An antibody Fv against a TonB C-terminal domain protein

We begin with an antibody Fv that sits with its heavy chain (HC) against the strands of its target, while its light chain (LC) reaches across to a helix. The target is a TonB C-terminal domain-containing protein from unclassified Candidatus Hydrogenedentes. Every structure and every effect here is computed rather than measured.

Target sequence: MARTPVRAERSEAKIVERLPTELDVWGSLVQRKVERLWVVPGGIALDAEETTAEVSFVVDRDGNLVGDPIIIKHASDLRLGESGLRAILLAAPFPPLPESFARSQQRVVYGFSLHR

Starting design: VH: DVQLQESGPSLVKPSQTLSLTCSVTGDLSRFSLVSWIRKFPGNRLEYMGYVFYDGDTYYNPSLKSRISITRDTSKNQYYLDLNSVTTEDTATYYCANGSLEYWGQGTLVTVSA VL: DIVLTQSPATLSVTPGNSVSLSCRASQSVFGFLHWYQQKSHESPRLLIKFASKLLSGIPSRFSGSGSGTDFTLSINSVETEDFGMYFCQQVFSPPYTFGGGTKLEIK

A model of the two together, with the target as the first chain:
């Protein structure tokens, strides 16, 4: 059964899993870069079931992806997750991790949502 | 330059738990997660699940609550437990890195009485 | 689950000739498809990721194309070391399913 597309009134792309506090500024920079590069798909049906897709990825100290991003949660319309994964691939390399951060890499879970 | 190697028993009895270890060595700067994949007789591959270096996991719904994937970061070892096995779990088991670029050599596990 | 159908199941070829292997997905995986080679008694070897990106160290006679539901692995001028099994895998939607494989064998 075909669903009638509903135009989204808000789109949101943000880190959805809490980062260590030392990465608050870094996380904001990542969000700004991804937000600029995310092409929000048109014509997505916004029924009540699922309007958020999530992408998981890992970044090293230099801001490079470690391995490939993975769509870990799809919205009802699979184009949302596709658009999100593409935005992450385009955004790499990210800003470097701060020198004061003790670990050599950080996993990020990024959410891509459409709302009425 | 990441090297992975599976180890564990080659024979498991039905209803028991299949337990395998993946040992990871080499350049861990390009290592973020371990995937487990199995190949059945007849060349069918099944993606079983993954665990990230930080413990986050995904399990194939076909394995439901039978599967557990864990790790010990101090040993760079990753573990697969598959409970309540049957002869249909007979397969070659592989561990691989997240990009599936580096694979272990595989270990054949036979489930037989 | 996204089903990947590979065809043909077996492909016989004389070395020096070119071949194309097909992988069709039951729904769009966009460009999120990988190709592997597996020879007897070896682990799978990743050849191509994201439909068309050839991995370092893989001979340039291998190439990948396609998007959406239809994907092709091409081998230009097959060499004797190319015989074996070839699998596609979608990396779009978990579980990250594999195709049933194509056996490339000497004619």
């Amino acid at each position: 059964m075909a669903r009638t597309p509903v135009r989204a009134e808000r789109s949101e792309a943000k880190i959805v899993e809490r980062l260590p506090t030392e990465l608050d500024v870094w996380g904001s920079l990542v969000q700004r870069k991804v937000e600029r590069l995310w092409v929000v798909p048109g014509g997505i049906a916004l029924d009540a079931e699922e309007t958020t897709a999530e992408v998981s990825f890992v970044v090293d100290r230099d801001g490079n992806l470690v391995g490939d991003p993975i769509i870990i949660k799809h919205a009802s319309d699979l184009r949302l997750g596709e658009s999100g994964l593409r935005a992450i691939l385009l955004a790499a390399p990210f800003p470097p991790l701060p020198e004061s951060f003790a670990r050599s890499q950080q996993r990020v879970v990024y959410g891509f949502s459409l709302h009425r | 330059d990441v090297q992975l190697q599976e180890s564990g028993p080659s024979l498991v009895k039905p209803s028991q738990t299949l337990s395998l270890t993946c040992s990871v060595t080499g350049d861990l700067s390009r290592f973020s997660l371990v995937s487990w994949i199995r190949k059945f007789p007849g060349n069918r591959l099944e993606y079983m699940g993954y665990v990230f270096y930080d413990g986050d996991t995904y399990y194939n719904p076909s394995l439901k609550s039978r599967i557990s994937i864990t790790r010990d970061t101090s040993k760079n070892q990753y573990y697969l437990d598959l409970n309540s096995v049957t002869t249909e779990d007979t397969a070659t088991y592989y561990c691989a890195n997240g990009s599936l670029e580096y694979w272990g050599q595989g270990t054949l596990v036979t489930v037989s009485a | 689950d996204i089903v990947l159908t590979q065809s043909p199941a077996t492909l016989s070829v004389t070395p020096g000739n070119s071949v194309s292997l097909s992988c069709r997905a039951s729904q769009s995986v966009f460009g999120f498809l990988h190709w592997y080679q597996q020879k007897s008694h070896e682990s799978p070897r990743l050849l191509i990721k994201f439909a068309s990106k050839l991995l370092s160290g893989i001979p340039s006679r291998f190439s990948g194309s396609g998007s959406g539901t239809d994907f092709t692995l091409s081998i230009n001028s097959v060499e004797t070391e190319d015989f074996g099994m070839y699998f596609c895998q979608q990396v779009f939607s978990p579980p990250y399913t594999f195709g049933g494989g194509t056996k490339l064998e000497i004619k």

Numbering is sequential along each chain. Binder residues carry HC or LC, and unmarked residues belong to the target.

On the strand side, HC F52 and HC Y53 lie against V58 and R107, while HC D54 and HC D56 form salt bridges with that arginine. On the helix side, HC gives way to LC F30, LC F32 and LC F92, gathered around E82. Between them, LC Y96 rests on I70 and LC K49 pairs with D68. For now, this is the best design so far.

1. We make a change to the binder, HC Y50V+F52Y+D54E, and the predicted outcome for binding is a large decline. Beforehand, HC Y50 grazes I70 and I72, HC F52 covers V58 and R107, and HC D54 pairs with R107. Afterward, the binder cannot be placed reliably. An added hydroxyl and a longer acid may disturb the fit around the arginine, but the three replacements cannot be separated. We keep the starting design.

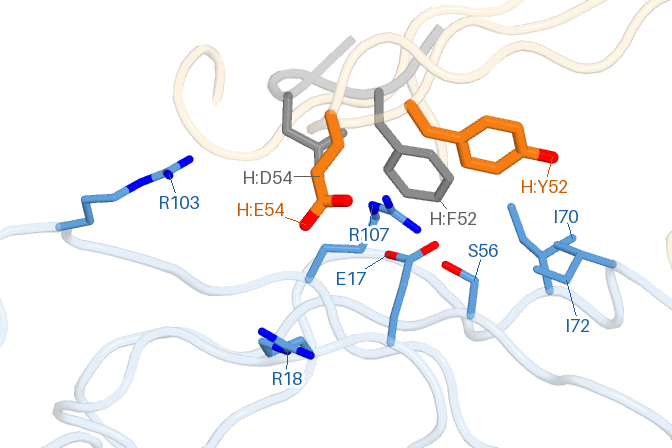
HC F52Y+D54E overlaid on the earlier pose near S56, I70 and R107, with old side chains gray, new ones orange and target residues blue. Each close-up shows one of several predicted models, with close polar atoms joined by dashes; the text counts only contacts that most of the models share.

2. With HC S32V + LC K49H+F50Y, predicted affinity is severely compromised. HC S32 originally touches V58, while LC K49 and LC F50 both meet D68. Histidine is shorter than lysine and mostly uncharged, so losing the salt bridge is a plausible cause, though the variant gives no dependable pose in which to check.

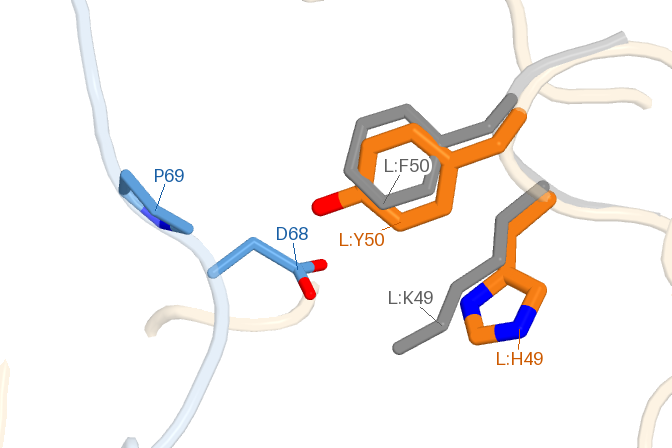
LC K49H+F50Y overlaid on the earlier pose, beside D68 and P69.

3. HC Y53F + LC F92Y renders the binder far less sticky in the prediction. One ring loses a hydroxyl and another gains one. HC Y53 starts against V58, Q105 and R107, hydrogen bonding to the R107 backbone, and LC F92 sits among I71, H74, L78 and E82. The new placement is uncertain, and this trial alone cannot assign the blame.

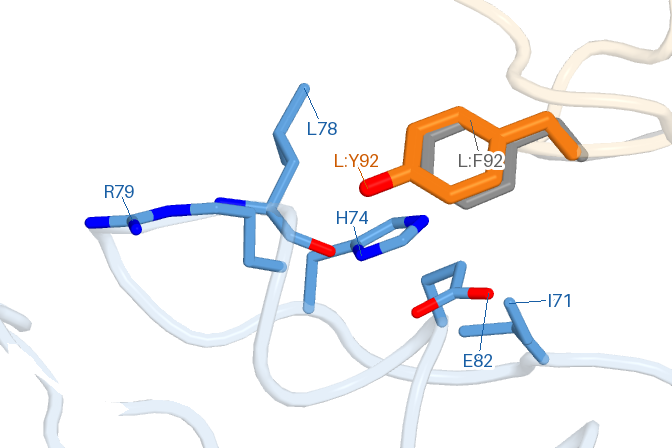
LC F92Y on the earlier pose, among I71, H74, L78, R79 and E82.

4. After LC S93H+Y96W, the binder is expected to show a large loss in affinity relative to the best design so far. LC S93 only brushes H74, whereas LC Y96 contacts I70 and hydrogen bonds to the I71 backbone. Both replacements bring in bulkier side chains with rigid rings, which might crowd this loop, but no convincing pose emerges.

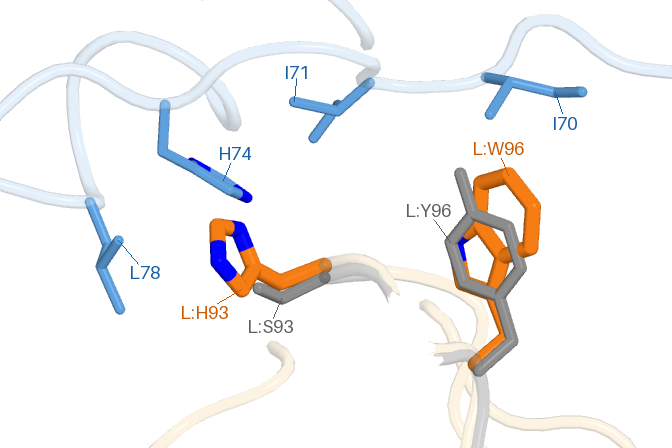
LC S93H+Y96W on the earlier pose, with I70, I71, H74 and L78.

5. For the HC F52D+S99G + LC F92D variant, computed binding deteriorates sharply, leaving no trustworthy arrangement. HC S99 only skims G67 and D68, but both phenylalanines supply broad nonpolar contact. Aspartate cannot offer that surface, and at LC 92 it would put a negative charge near E82. Either effect could contribute.

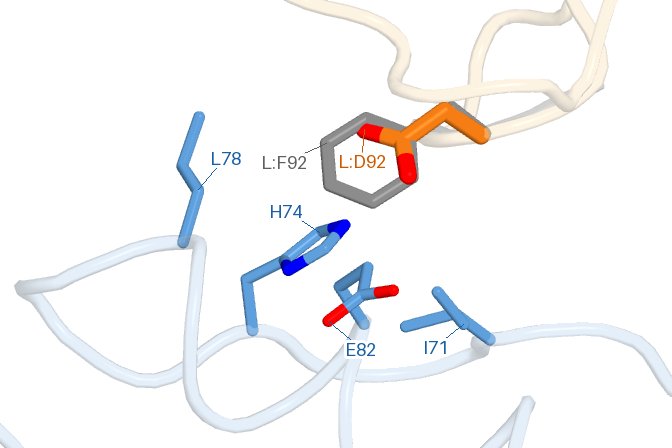
LC F92D on the earlier pose, surrounded by I71, H74, L78 and E82.

6. The change is now HC F52K+Y53L + LC Y96V, and the modelled outcome is a steep decline in binding. We remove the aromatic rings over V58, R107 and I70 together, along with the tyrosines' capacity to hydrogen bond to the target backbone. That may be too much to give up at once, although the new contacts are unresolved.

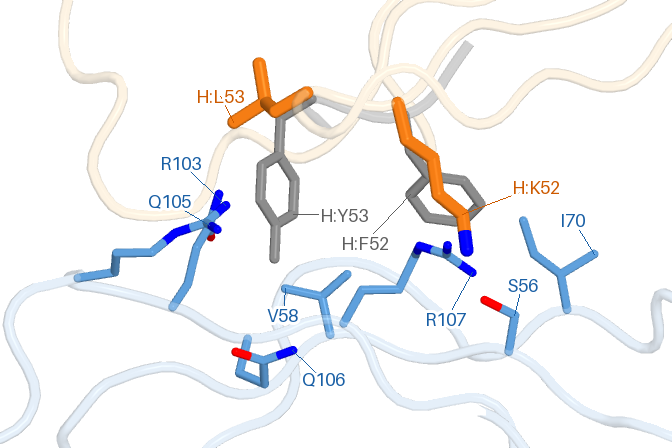
HC F52K+Y53L on the earlier pose, near V58, Q105 and R107.

7. Predicted affinity for HC D56S + LC F32Y+F92H is badly compromised. Serine takes away a charge close to the similarly charged E17, but also the salt bridge to R107. LC F32, against E82 and L85, and LC F92 both become more polar. With no settled pose, we cannot say which matters most.

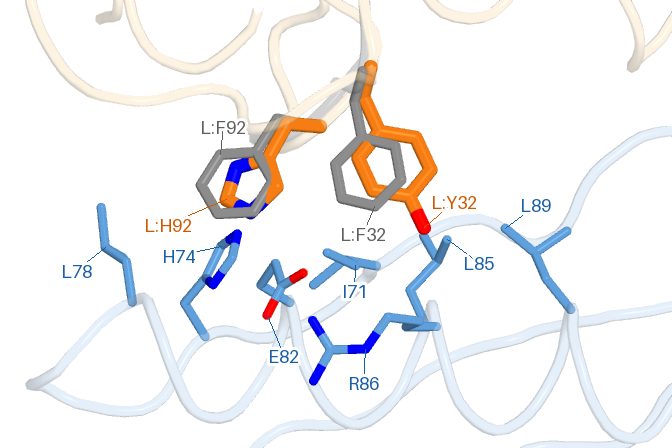
LC F32Y+F92H on the earlier pose, with H74, L78, E82 and L85.

8. HC S29R+L33P is predicted to make the binder much less sticky. The original contacts are faint, HC S29 with V66 and Q105 and HC L33 with I70, so they hardly explain the result, and the variant has no reliable placement. Perhaps proline distorts the first HC loop, or the long, charged arginine fits poorly.

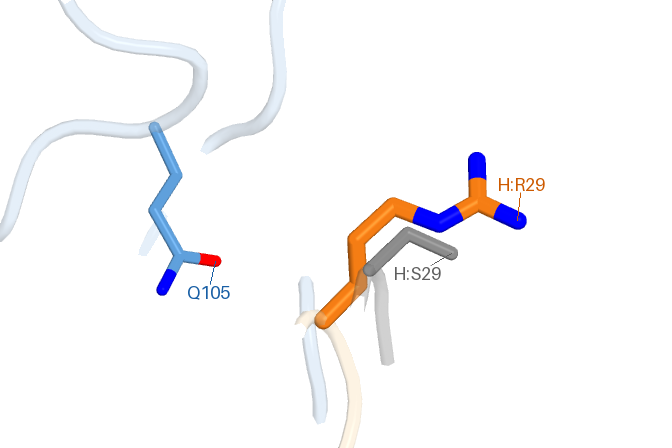
HC S29R on the earlier pose, next to Q105.

9. After HC Y53T, the binder shows a predicted loss in affinity. Tyrosine reaches across V58, Q105 and R107 and bonds to the R107 backbone; threonine holds no consistent contact, and the binder adopts a different pose. Because this replacement stands alone, we can infer that the tyrosine's reach and ring help position the binder.

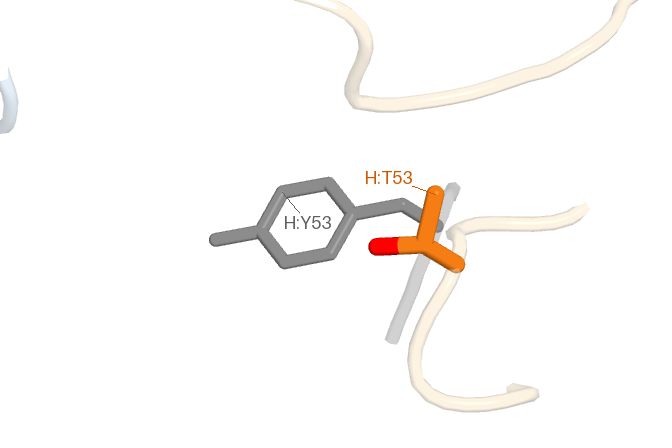
HC Y53T with the old binder overlaid on the new pose, where no target residue is near enough to draw.

10. For the LC F92Y variant, modelled binding deteriorates greatly. One added hydroxyl is enough to leave the pose in doubt, suggesting that the site formed by I71, H74, L78 and E82 has little tolerance for a polar group. That fits the aspartate and histidine variants too, and could account for trial 3 without clearing HC Y53F.

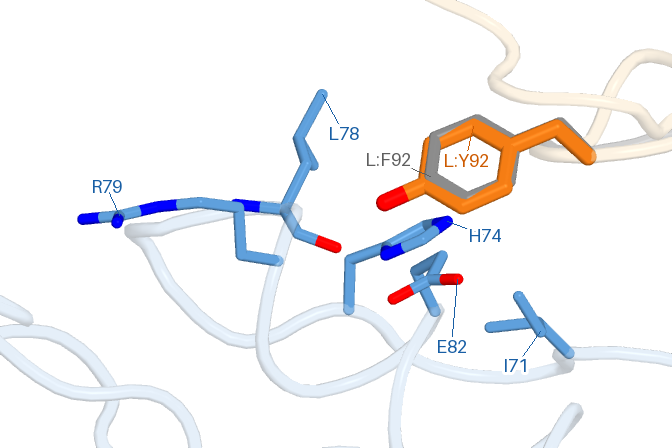
LC F92Y overlaid on the earlier pose, beside I71, H74, L78 and E82.

11. We change the binder by HC D54Y + LC F32M, and the predicted result is a large decline in binding. Tyrosine cannot keep the salt bridge to R107, and methionine replaces a flat ring on E82 and L85 with a flexible chain. Either might explain why no clear pose forms. The starting design remains the best design so far.

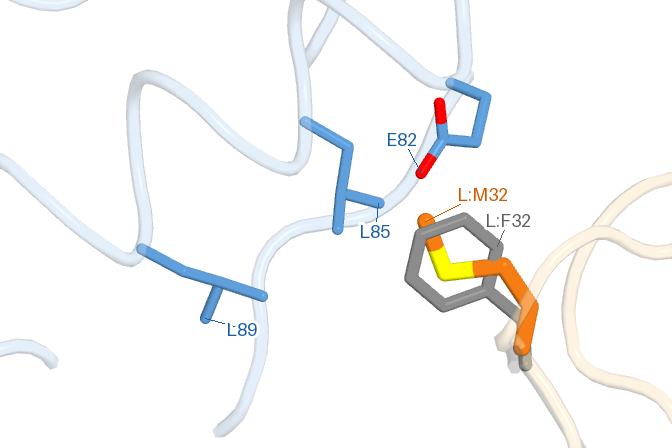
LC F32M with E82, L85 and L89.

12. With HC L33Y + LC S93V+Y96M, predicted affinity is improved. HC Y33 lies against I70, which leucine only grazed, and LC V93 makes fuller contact with H74. LC M96 gives up the tyrosine's hold on I70 and the I71 backbone. Elsewhere, HC Y50 settles onto I70, and HC S32 meets V66 and hydrogen bonds to its backbone. The gains apparently outweigh the loss, and we carry all three replacements forward without crediting any one.

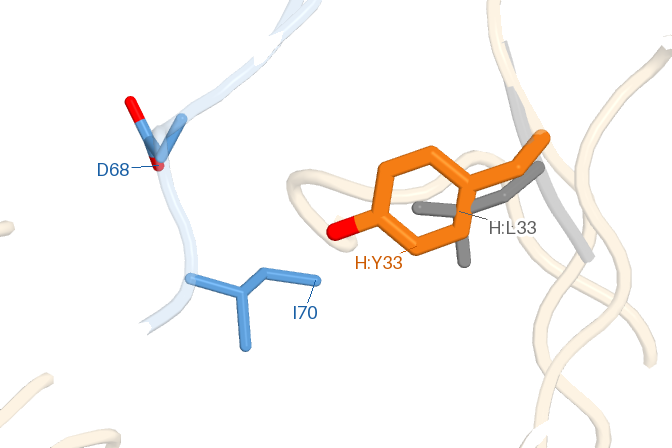
HC L33Y beside D68 and I70.

13. LC G31I leaves the binder about as sticky, by prediction, as the best design so far. Glycine scarcely reaches R86 on the helix, and isoleucine does little more. The extra bulk seems tolerated without adding useful contact here, so we keep the design from trial 12.

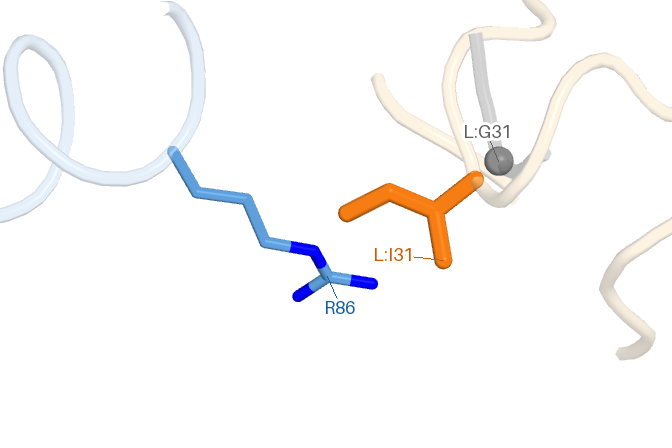
LC G31I beside R86.

14. After HC F31I, we expect a gain in affinity over the best design so far. This residue hydrogen bonds to Q105 through its own backbone, with either side chain. The new contact is nearby, where HC Y33 gains a hydrogen bond to the D68 backbone. The smaller, branched side chain may let the loop settle differently. We carry it forward.

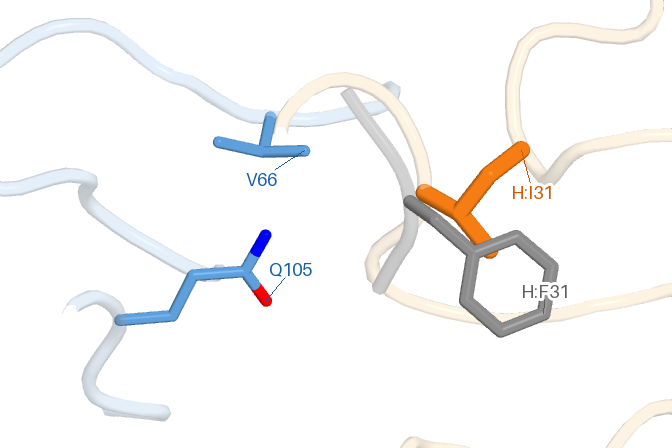
HC F31I with V66 and Q105.

15. For the LC G31I+P94L variant, predicted binding improves. LC I31 now rests against R86, where glycine has no lasting contact. LC L94 presses on I70, which proline only brushed, while LC V93 loses its contact with H74. It is tempting to credit the leucine, given trial 13, but the background has changed and both new side chains make contact. We keep both.

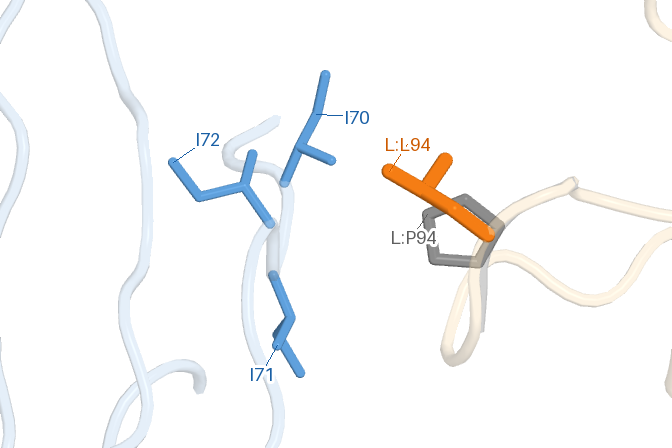
LC P94L near I70, I71 and I72.

The best design overall comes from trial 15 and carries HC F31I+L33Y + LC G31I+S93V+P94L+Y96M. It is predicted to bind far better than the start, with a confidently modelled interface.

Final design: VH: DVQLQESGPSLVKPSQTLSLTCSVTGDLSRISYVSWIRKFPGNRLEYMGYVFYDGDTYYNPSLKSRISITRDTSKNQYYLDLNSVTTEDTATYYCANGSLEYWGQGTLVTVSA VL: DIVLTQSPATLSVTPGNSVSLSCRASQSVFIFLHWYQQKSHESPRLLIKFASKLLSGIPSRFSGSGSGTDFTLSINSVETEDFGMYFCQQVFVLPMTFGGGTKLEIK

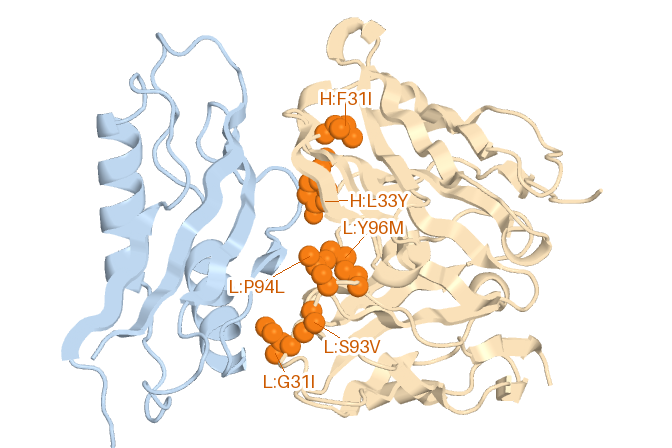
The whole final complex, with the target pale blue, the binder pale orange and side chains that differ from the start as orange spheres.

So what does this target want? On the strands, the predictions favor aromatic rings at HC F52 and HC Y53 over V58 and R107, with aspartates at HC 54 and HC 56 pairing with the arginine. Along the helix, they favor phenylalanine at LC 92, accompanied by LC F30, LC I31, LC F32 and LC F50. Remember that even charged residues such as E82 and R86 offer carbon chains to lean on.

In between, the favored designs surround the nonpolar I70 with HC Y33, HC Y50, HC F52 and LC L94, and engage D68 through a positive charge at LC K49 and a hydrogen bond from HC Y33. Isoleucine is preferred to phenylalanine at HC 31, and the tyrosine at LC 96 can go, at least alongside suitable replacements.

The clearest things to avoid, each tested alone, are adding a hydroxyl to LC F92 and shortening HC Y53 to threonine. The predictions also disfavor removing the salt bridges or making HC F52 polar, though that evidence comes only from combined replacements.